# Engineering an antibody Fv against a polymerase nucleotidyl transferase domain-containing protein

Target, a polymerase nucleotidyl transferase domain-containing protein: MTSDIGQIKTKVYPVFKKYRVSKSAVFGSIARGEAKKNSDIDILVQLPADSSLLDLIALKIELEKKLGKNVDLLTYKSISPLLKATVLKDQIPLL

Starting Fv: VH: QVQLVQSGAEVKKPGASVKVSCKASGYTFTDYFMNWVRQATGQGLEWMGWMFPENGNTGYAQKFQGRVTMTRNTSISTAYMELSSLRSEDTAVYYCARDPEIDSDEPKLGLDVWGQGTTVTVSS VL: QSVLTQPPSVSAAPGQKVTISCSGSSSNIGDYGVYWYQQLPGTAPKLLIYSNNNRPSGIPDRFSGSKSGTSATLGITGLQTGDEADYYCGTLDDSPNLADVFGGGTKLTVL

The predicted pose of the binder on its target:
Amino acid sequence: MTSDIGQIKTKVYPVFKKYRVSKSAVFGSIARGEAKKNSDIDILVQLPADSSLLDLIALKIELEKKLGKNVDLLTYKSISPLLKATVLKDQIPLL
Amino acid sequence: QVQLVQSGAEVKKPGASVKVSCKASGYTFTDYFMNWVRQATGQGLEWMGWMFPENGNTGYAQKFQGRVTMTRNTSISTAYMELSSLRSEDTAVYYCARDPEIDSDEPKLGLDVWGQGTTVTVSS
Amino acid sequence: QSVLTQPPSVSAAPGQKVTISCSGSSSNIGDYGVYWYQQLPGTAPKLLIYSNNNRPSGIPDRFSGSKSGTSATLGITGLQTGDEADYYCGTLDDSPNLADVFGGGTKLTVL
Repeated sequence: MTSDIGQIKTKVYPVFKKYRVSKSAVFGSIARGEAKKNSDIDILVQLPADSSLLDLIALKIELEKKLGKNVDLLTYKSISPLLKATVLKDQIPLL
Repeated sequence: QVQLVQSGAEVKKPGASVKVSCKASGYTFTDYFMNWVRQATGQGLEWMGWMFPENGNTGYAQKFQGRVTMTRNTSISTAYMELSSLRSEDTAVYYCARDPEIDSDEPKLGLDVWGQGTTVTVSS
Repeated sequence: QSVLTQPPSVSAAPGQKVTISCSGSSSNIGDYGVYWYQQLPGTAPKLLIYSNNNRPSGIPDRFSGSKSGTSATLGITGLQTGDEADYYCGTLDDSPNLADVFGGGTKLTVL
């Protein structure tokens, strides 16, 4: 778990710089230690207030390129109320 | 072949501004972060900030926030660093330095190509 | 004070080995790769080591790097008088914002 998170951090930090991500975590199966080799990586990000949906889509694409896997990318504001407590409890920080 | 060539030495009075240029050649300028690092005489390296040429985004070290502006002109592959409200303690050599291509398959954590440095002297 | 701590100086005779330490924290060396720079007198820094233990093309294998926990080490064997320089470690720090950080530098004297 810790080694996998460190590898994710190392790969994604240039993309986080490019898009000015201020806060980030993994959640879902990676965070719970339940991931399979082909699992999506679930990532939370905080973007600048003036970021657009196009910026979020571009960020997702570049993260997928860096990680070689599908990325399910959410902002902290977009977490479903039904899942919010679970996601925030299970999350492991990237930033 | 990959090269960063900086503008020449500057002498400035306190309160003035300085703008240092850094011309890149031998690589795709817009694909790499550009960083600025300074070094006062007999002192260590001090990171000032990064700029990404493709979109112009920047991240500045807290110490310089509000006084530094990092820009570029992509048509001539040139990065700029402007430091305002100069003080005597800003006397230093200022370097531009390239961060490795962000879409490389290998994680490269470091500044792999440096300019020759630009001496800025601030004296009354 | 520098976020990363290095000894101010080290010395050894030609042909000998020297190591230079770099101490950081979990928000930098603990999470991110370490790079090392050599700065010969009057010149710009030059990248010696990246991602803890990799050498760029053109750097001889007598320069080596390692990382353990929140500390990193540069090793130099077969010292030559041309190795007299200042050596800096560096890494990324994410507390509170992503920033590059450097050690204070180590002056190597070859006696």

Residues are numbered sequentially along each chain. All complexes are modeled, and all binding outcomes are predictions rather than measurements.

The site centers on a target helix bearing three lysines (K9, K17 and K18) alongside T10, Y13 and P14. Nearby, the target presents R20 on a loop, L95 on a strand, and E62 and K66 on another helix. The heavy chain mainly covers P14, K17 and K18, while the light chain reaches K9, Y13, K17 and L95. Each variant is compared with its parent, the best design so far.

1. Heavy-chain F33L/I102F greatly decreases predicted affinity. In the parent, both side chains rest against target P14 and K18, and F33 also meets K17. The variant has no reliable pose, so the cost of removing one ring cannot be separated from that of adding the other.

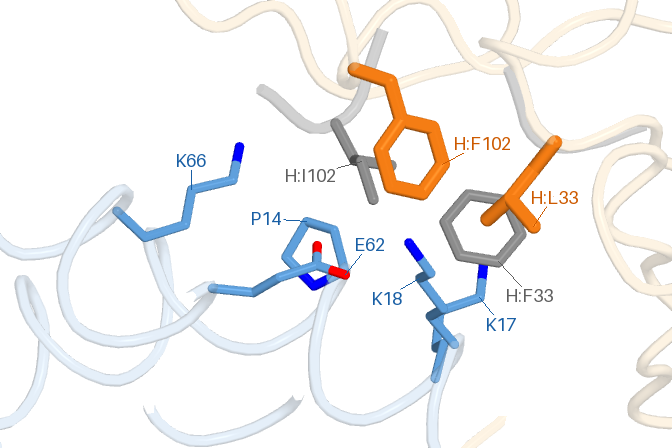
Heavy-chain F33L/I102F is overlaid on the parent pose near target P14, K17 and K18, with old side chains gray, new ones orange and target residues blue. Here and below, any dashes link polar atoms that lie close in one sampled model; some don't hold up in repeat predictions, and the text doesn't count them.

2. Heavy-chain N55W/T58Y/I102Q is judged far worse than the parent in predicted binding. N55 and T58 only graze target K18 and R20, respectively, whereas I102 supplies nonpolar contact with P14 and K18. Added bulk at the rim or polarity at 102 may be responsible, but no dependable complex emerges.

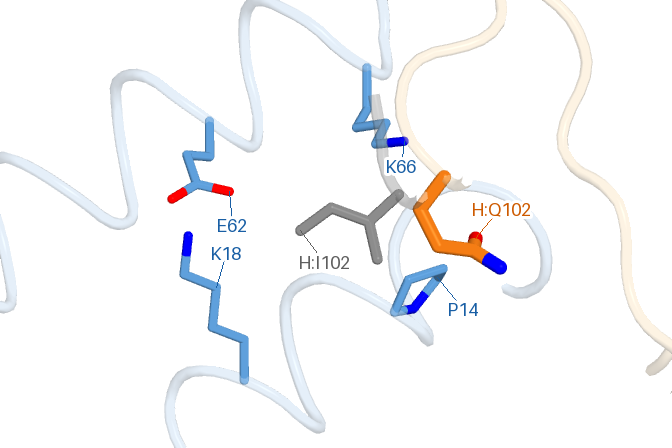
Heavy-chain I102Q is shown with target P14, K18, E62 and K66.

3. With light-chain D93E, the modeled Fv appears to bind about as tightly. D93 has no stable target contact, while the E93 backbone hydrogen-bonds to target Y13. Heavy-chain L109 and light-chain Y32 also gain contact with target T10. These additions bring no clear advantage, and the parent is retained.

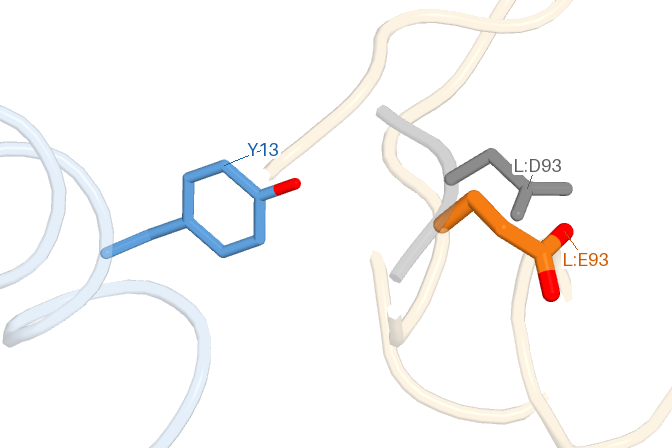
Light-chain D93E is shown with target Y13.

4. Heavy-chain F52Y is computed to bind much more weakly. F52 lies against target K18, and tyrosine adds only a hydroxyl, yet the variant cannot be placed with confidence. The polar group may be poorly accommodated here.

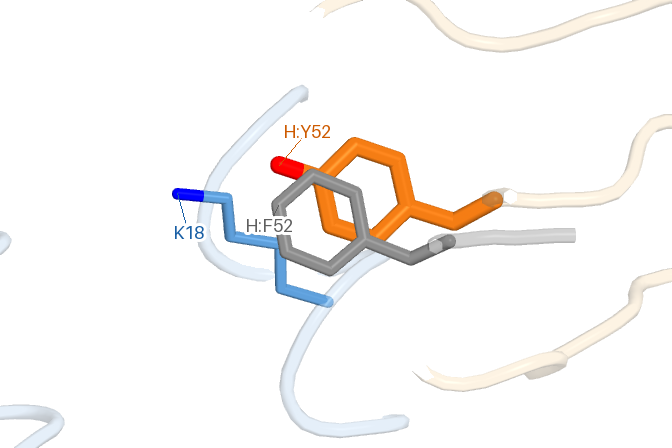
Heavy-chain F52Y is shown with target K18.

5. Heavy-chain N57Q/I102K with light-chain Y32Q sharply lowers predicted affinity. In the parent, N57 hydrogen-bonds to the backbone of target K18 and touches R20, while Y32 meets target K9. The new pose is uncertain. A lysine at 102 could be repelled by target K18 and K66, although either glutamine may also contribute.

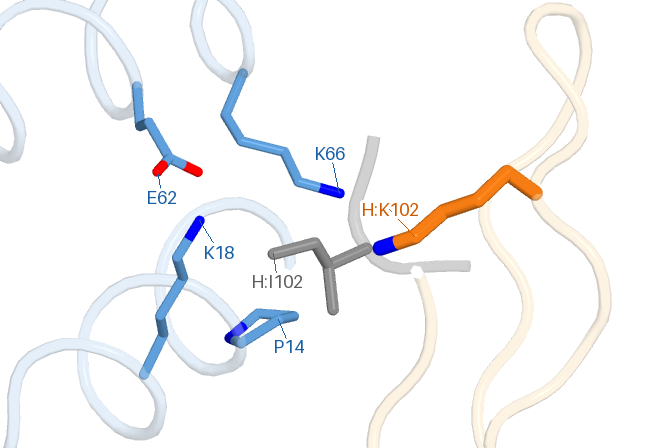
Heavy-chain I102K is overlaid on the parent pose near target P14, K18, E62 and K66.

6. Heavy-chain D99S/I102L with light-chain Y32F is judged far worse in predicted binding. Serine cannot preserve the salt bridge from D99 to target K17, which suggests one cause. Without a trustworthy pose, the two conservative substitutions cannot be assumed harmless.

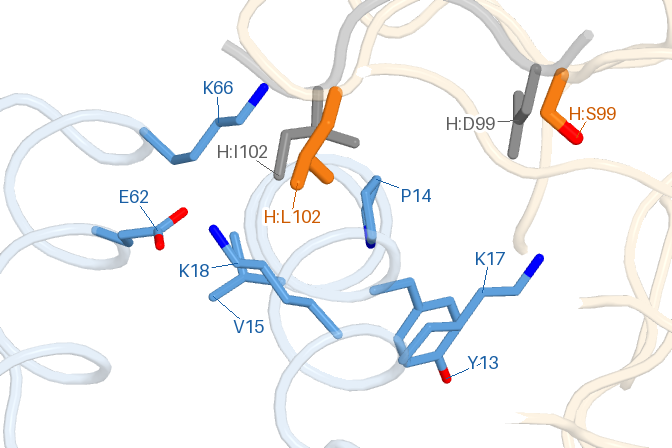
Heavy-chain D99S/I102L is shown with target P14, K17, K18 and K66.

7. With heavy-chain I102Y/D112E, the modeled Fv appears to bind more tightly. Y102 preserves the contacts with target P14 and K18 and the backbone hydrogen bond to K66. It also reaches target V15 and E62, hydrogen-bonding to the latter. Elsewhere, heavy-chain E54 gains a salt bridge to target K18, and heavy-chain K108 a backbone hydrogen bond to target Y13. Position 112 makes no lasting contact before or after, so tyrosine is the likelier contributor, though its effect is not isolated. This variant becomes the parent.

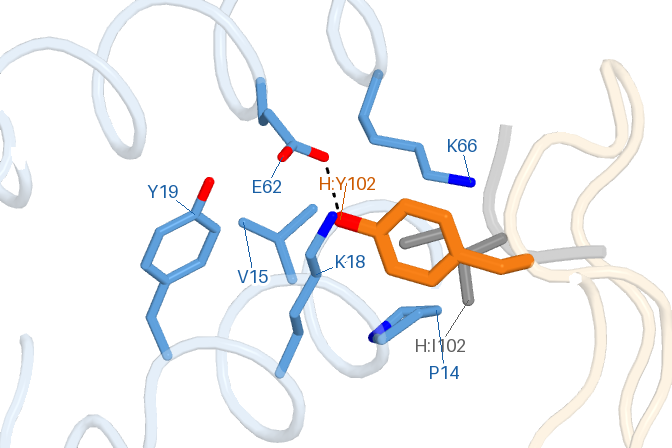
Heavy-chain I102Y is shown with target P14, V15, K18, E62 and K66.

8. Heavy-chain Y102V with light-chain L92Y gives much weaker computed binding. Valine lacks the reach and hydroxyl with which Y102 engages target E62, and a ring replacing L92 might crowd target Y13. Both explanations are tentative because the pose is unresolved.

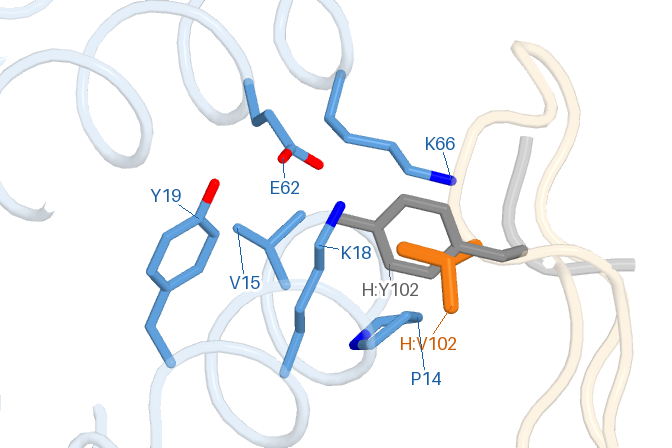
Heavy-chain Y102V is shown with target P14, V15, K18 and E62.

9. Heavy-chain F33E/E54D greatly decreases predicted affinity. E33 trades the ring's packing against target P14, K17 and K18 for a salt bridge to K17, while heavy-chain D99 loses its own bridge to that lysine. D54 still pairs with target K18 but lies near the like-charged E62. Heavy-chain Y102 loses contact with target P14 and V15. New contacts elsewhere apparently fail to repay the lost nonpolar packing.

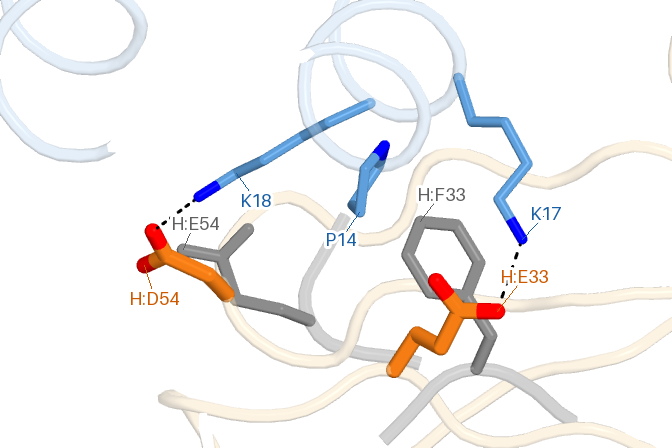
Heavy-chain F33E/E54D is shown with target P14, K17 and K18.

10. Heavy-chain W50E/S104E/L109V is judged far worse in predicted binding. In the parent, W50 lies against target K17, S104 brushes K66, and L109 meets Y13. No reliable pose results. Glutamate complements lysine's charge, but may be a poor replacement for a broad ring against its hydrocarbon stem.

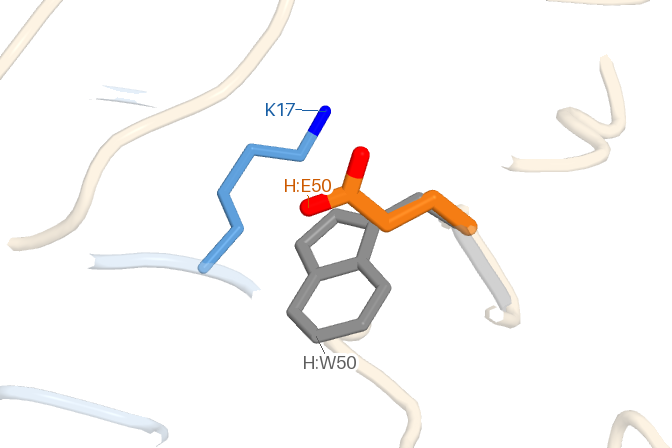
Heavy-chain W50E is overlaid on the parent pose beside target K17.

11. With heavy-chain N55L/D99N/L109I, the Fv is predicted to bind far less tightly. Asparagine removes the charge that pairs D99 with target K17, isoleucine reshapes a contact with Y13, and leucine replaces a polar residue near K18. The pose is uncertain, but the result again suggests a role for the acid at 99.

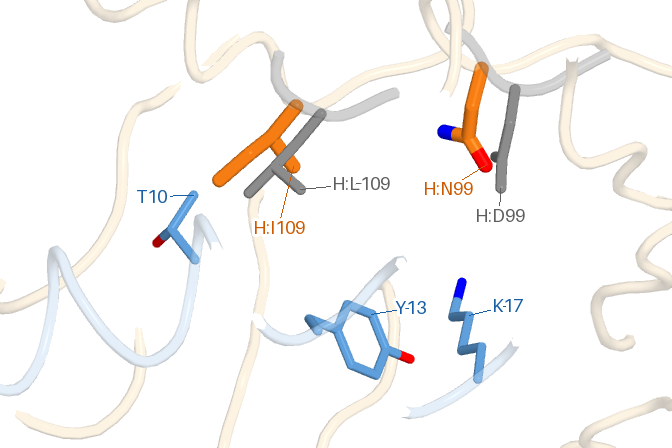
Heavy-chain D99N/L109I is shown with target T10, Y13 and K17.

12. Heavy-chain F52Y, now made in the current parent, gives weaker computed binding. The ring still meets target K18, but heavy-chain E54 loses its bridge to that lysine, and heavy-chain D103 approaches the negative charge of target E62. The hydroxyl may disturb its surroundings. Both parents favor phenylalanine.

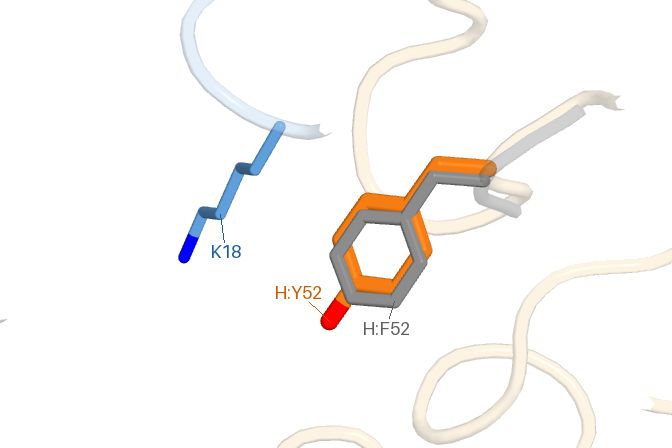
Heavy-chain F52Y is shown beside target K18.

13. Heavy-chain Y102V/K108F/L109Y sharply lowers predicted affinity. It removes the tyrosine reaching target V15 and E62 and puts aromatic rings at two positions that contact target Y13. Lost packing and crowding are both plausible, with no dependable pose to distinguish them.

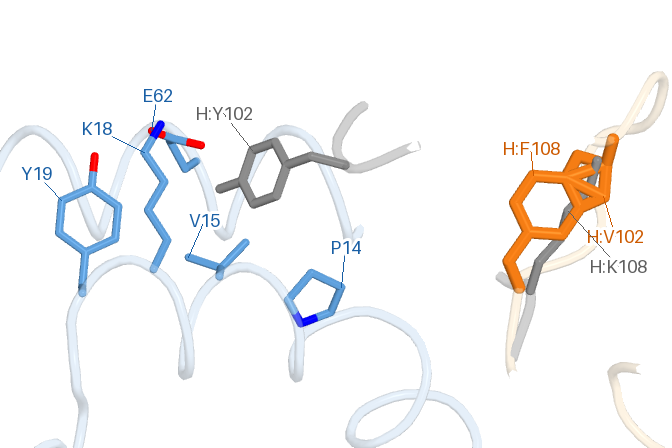
Heavy-chain Y102V/K108F is overlaid on the parent pose near target P14, V15, K18 and E62.

14. Light-chain G33Q is judged roughly equivalent in predicted binding. Neither residue makes a persistent target contact, which probably explains the tolerance. The substitution is not carried forward.

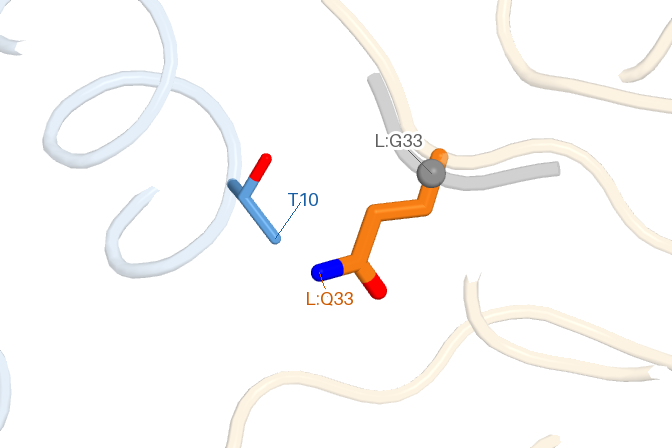
Light-chain G33Q is shown with target T10.

15. With heavy-chain Y102R, the modeled Fv appears to bind far less tightly, and its pose is unreliable. Arginine could in principle pair with target E62, but it brings positive charge near K18 and K66 and gives up the ring against P14 and V15. This single substitution shows that position 102 matters in its own right.

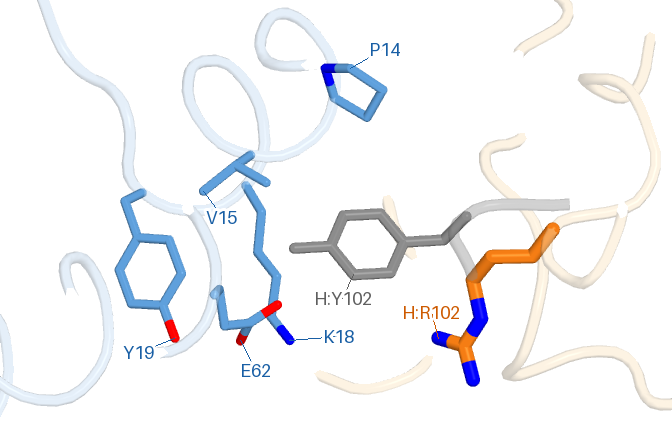
Heavy-chain Y102R is overlaid on the parent pose near target P14, V15, K18 and E62.

16. Light-chain D31T gives tighter computed binding. Threonine keeps the packing against target K9 but loses the salt bridge, so the contacts do not explain the gain. Light-chain D94 already pairs with K9, perhaps making a second acid dispensable. This variant becomes the parent.

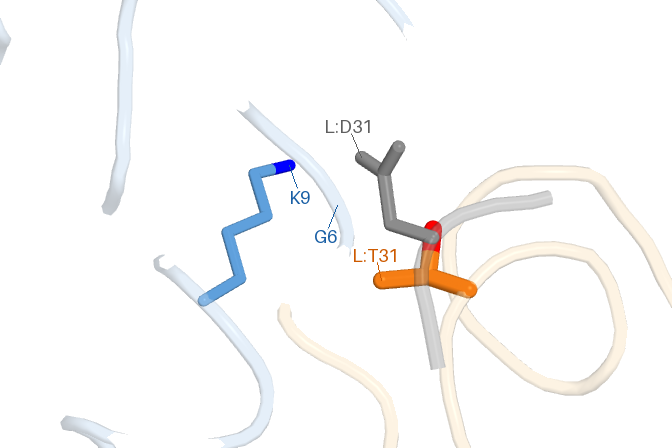
Light-chain D31T is shown with target G6 and K9.

17. Heavy-chain N57Y decreases predicted affinity. Tyrosine touches target K18 and R20 but forfeits the hydrogen bond to the K18 backbone. Heavy-chain F33, heavy-chain L109 and light-chain T31 also lose contact with target K18, Y13 and K9, respectively, suggesting that the ring shifts the wider interface.

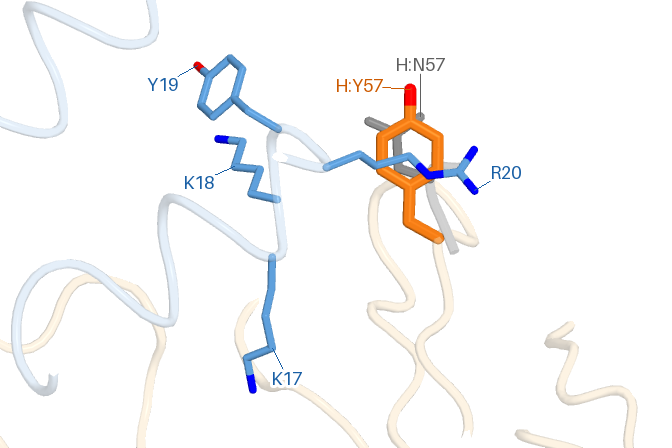
Heavy-chain N57Y is shown with target K17, K18, Y19 and R20.

18. Heavy-chain K108Q with light-chain L92P/D93E is judged better in predicted binding. P92 retains contact with target Y13, E93 grazes it, and Q108 gives up the lysine's marginal contact. Heavy-chain L109 also leaves Y13, but light-chain Y32 now rests against it, and the backbones of light-chain L98 and A99 hydrogen-bond to it. Proline may favor a loop shape suited to Y13. Although D93E alone makes little difference in variant 3, no single substitution can be credited here. All three are kept.

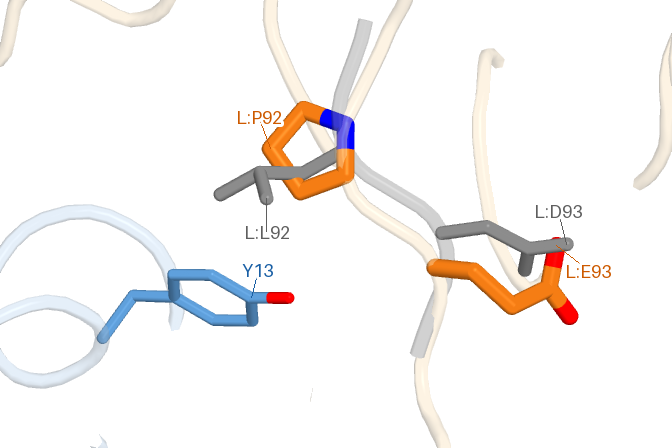
Light-chain L92P/D93E is shown with target Y13.

Variant 18 is the best design overall and is predicted to bind far better than the starting Fv, with a confidently modeled interface. It carries heavy-chain I102Y/K108Q/D112E and light-chain D31T/L92P/D93E.

Final Fv: VH: QVQLVQSGAEVKKPGASVKVSCKASGYTFTDYFMNWVRQATGQGLEWMGWMFPENGNTGYAQKFQGRVTMTRNTSISTAYMELSSLRSEDTAVYYCARDPEYDSDEPQLGLEVWGQGTTVTVSS VL: QSVLTQPPSVSAAPGQKVTISCSGSSSNIGTYGVYWYQQLPGTAPKLLIYSNNNRPSGIPDRFSGSKSGTSATLGITGLQTGDEADYYCGTPEDSPNLADVFGGGTKLTVL

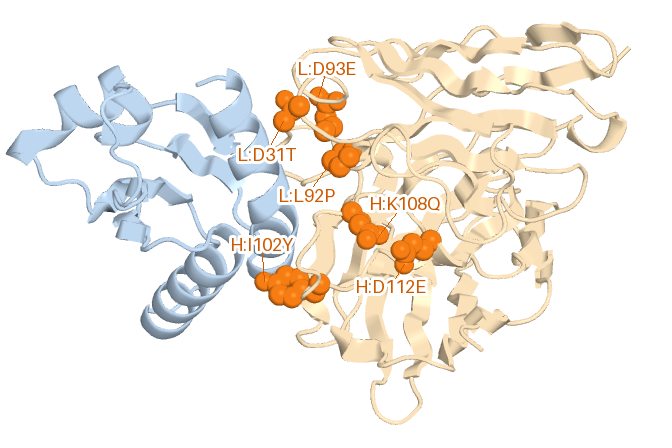
The final complex shows the target in pale blue and the Fv in pale orange, with side chains that differ from the start as orange spheres.

The predictions favor aromatic cover for target P14, K17 and K18, supplied by heavy-chain F33, W50 and F52. They favor tyrosine at heavy-chain 102, where one side chain can lie against target P14 and V15 and hydrogen-bond to E62. The best design also keeps an acid at heavy-chain 99 for target K17 and a small amide at heavy-chain 57 for the K18 backbone. Support for W50 and D99, like that for F33, comes only from combined substitutions.

On the light chain, the preferred model surrounds target Y13 with Y32, P92, L98 and the backbone of A99. Target K9 is met by one acid, light-chain D94, together with neutral T31 and Y32.

The predictions disfavor heavy-chain tyrosine at 52 or 57 and arginine at 102. They also disfavor combinations that put valine at heavy-chain 102, neutralize D99, or replace F33 or W50 with an acid. Although this site is rich in lysine, it appears to reward close packing and a few well-placed polar partners more than additional negative charge.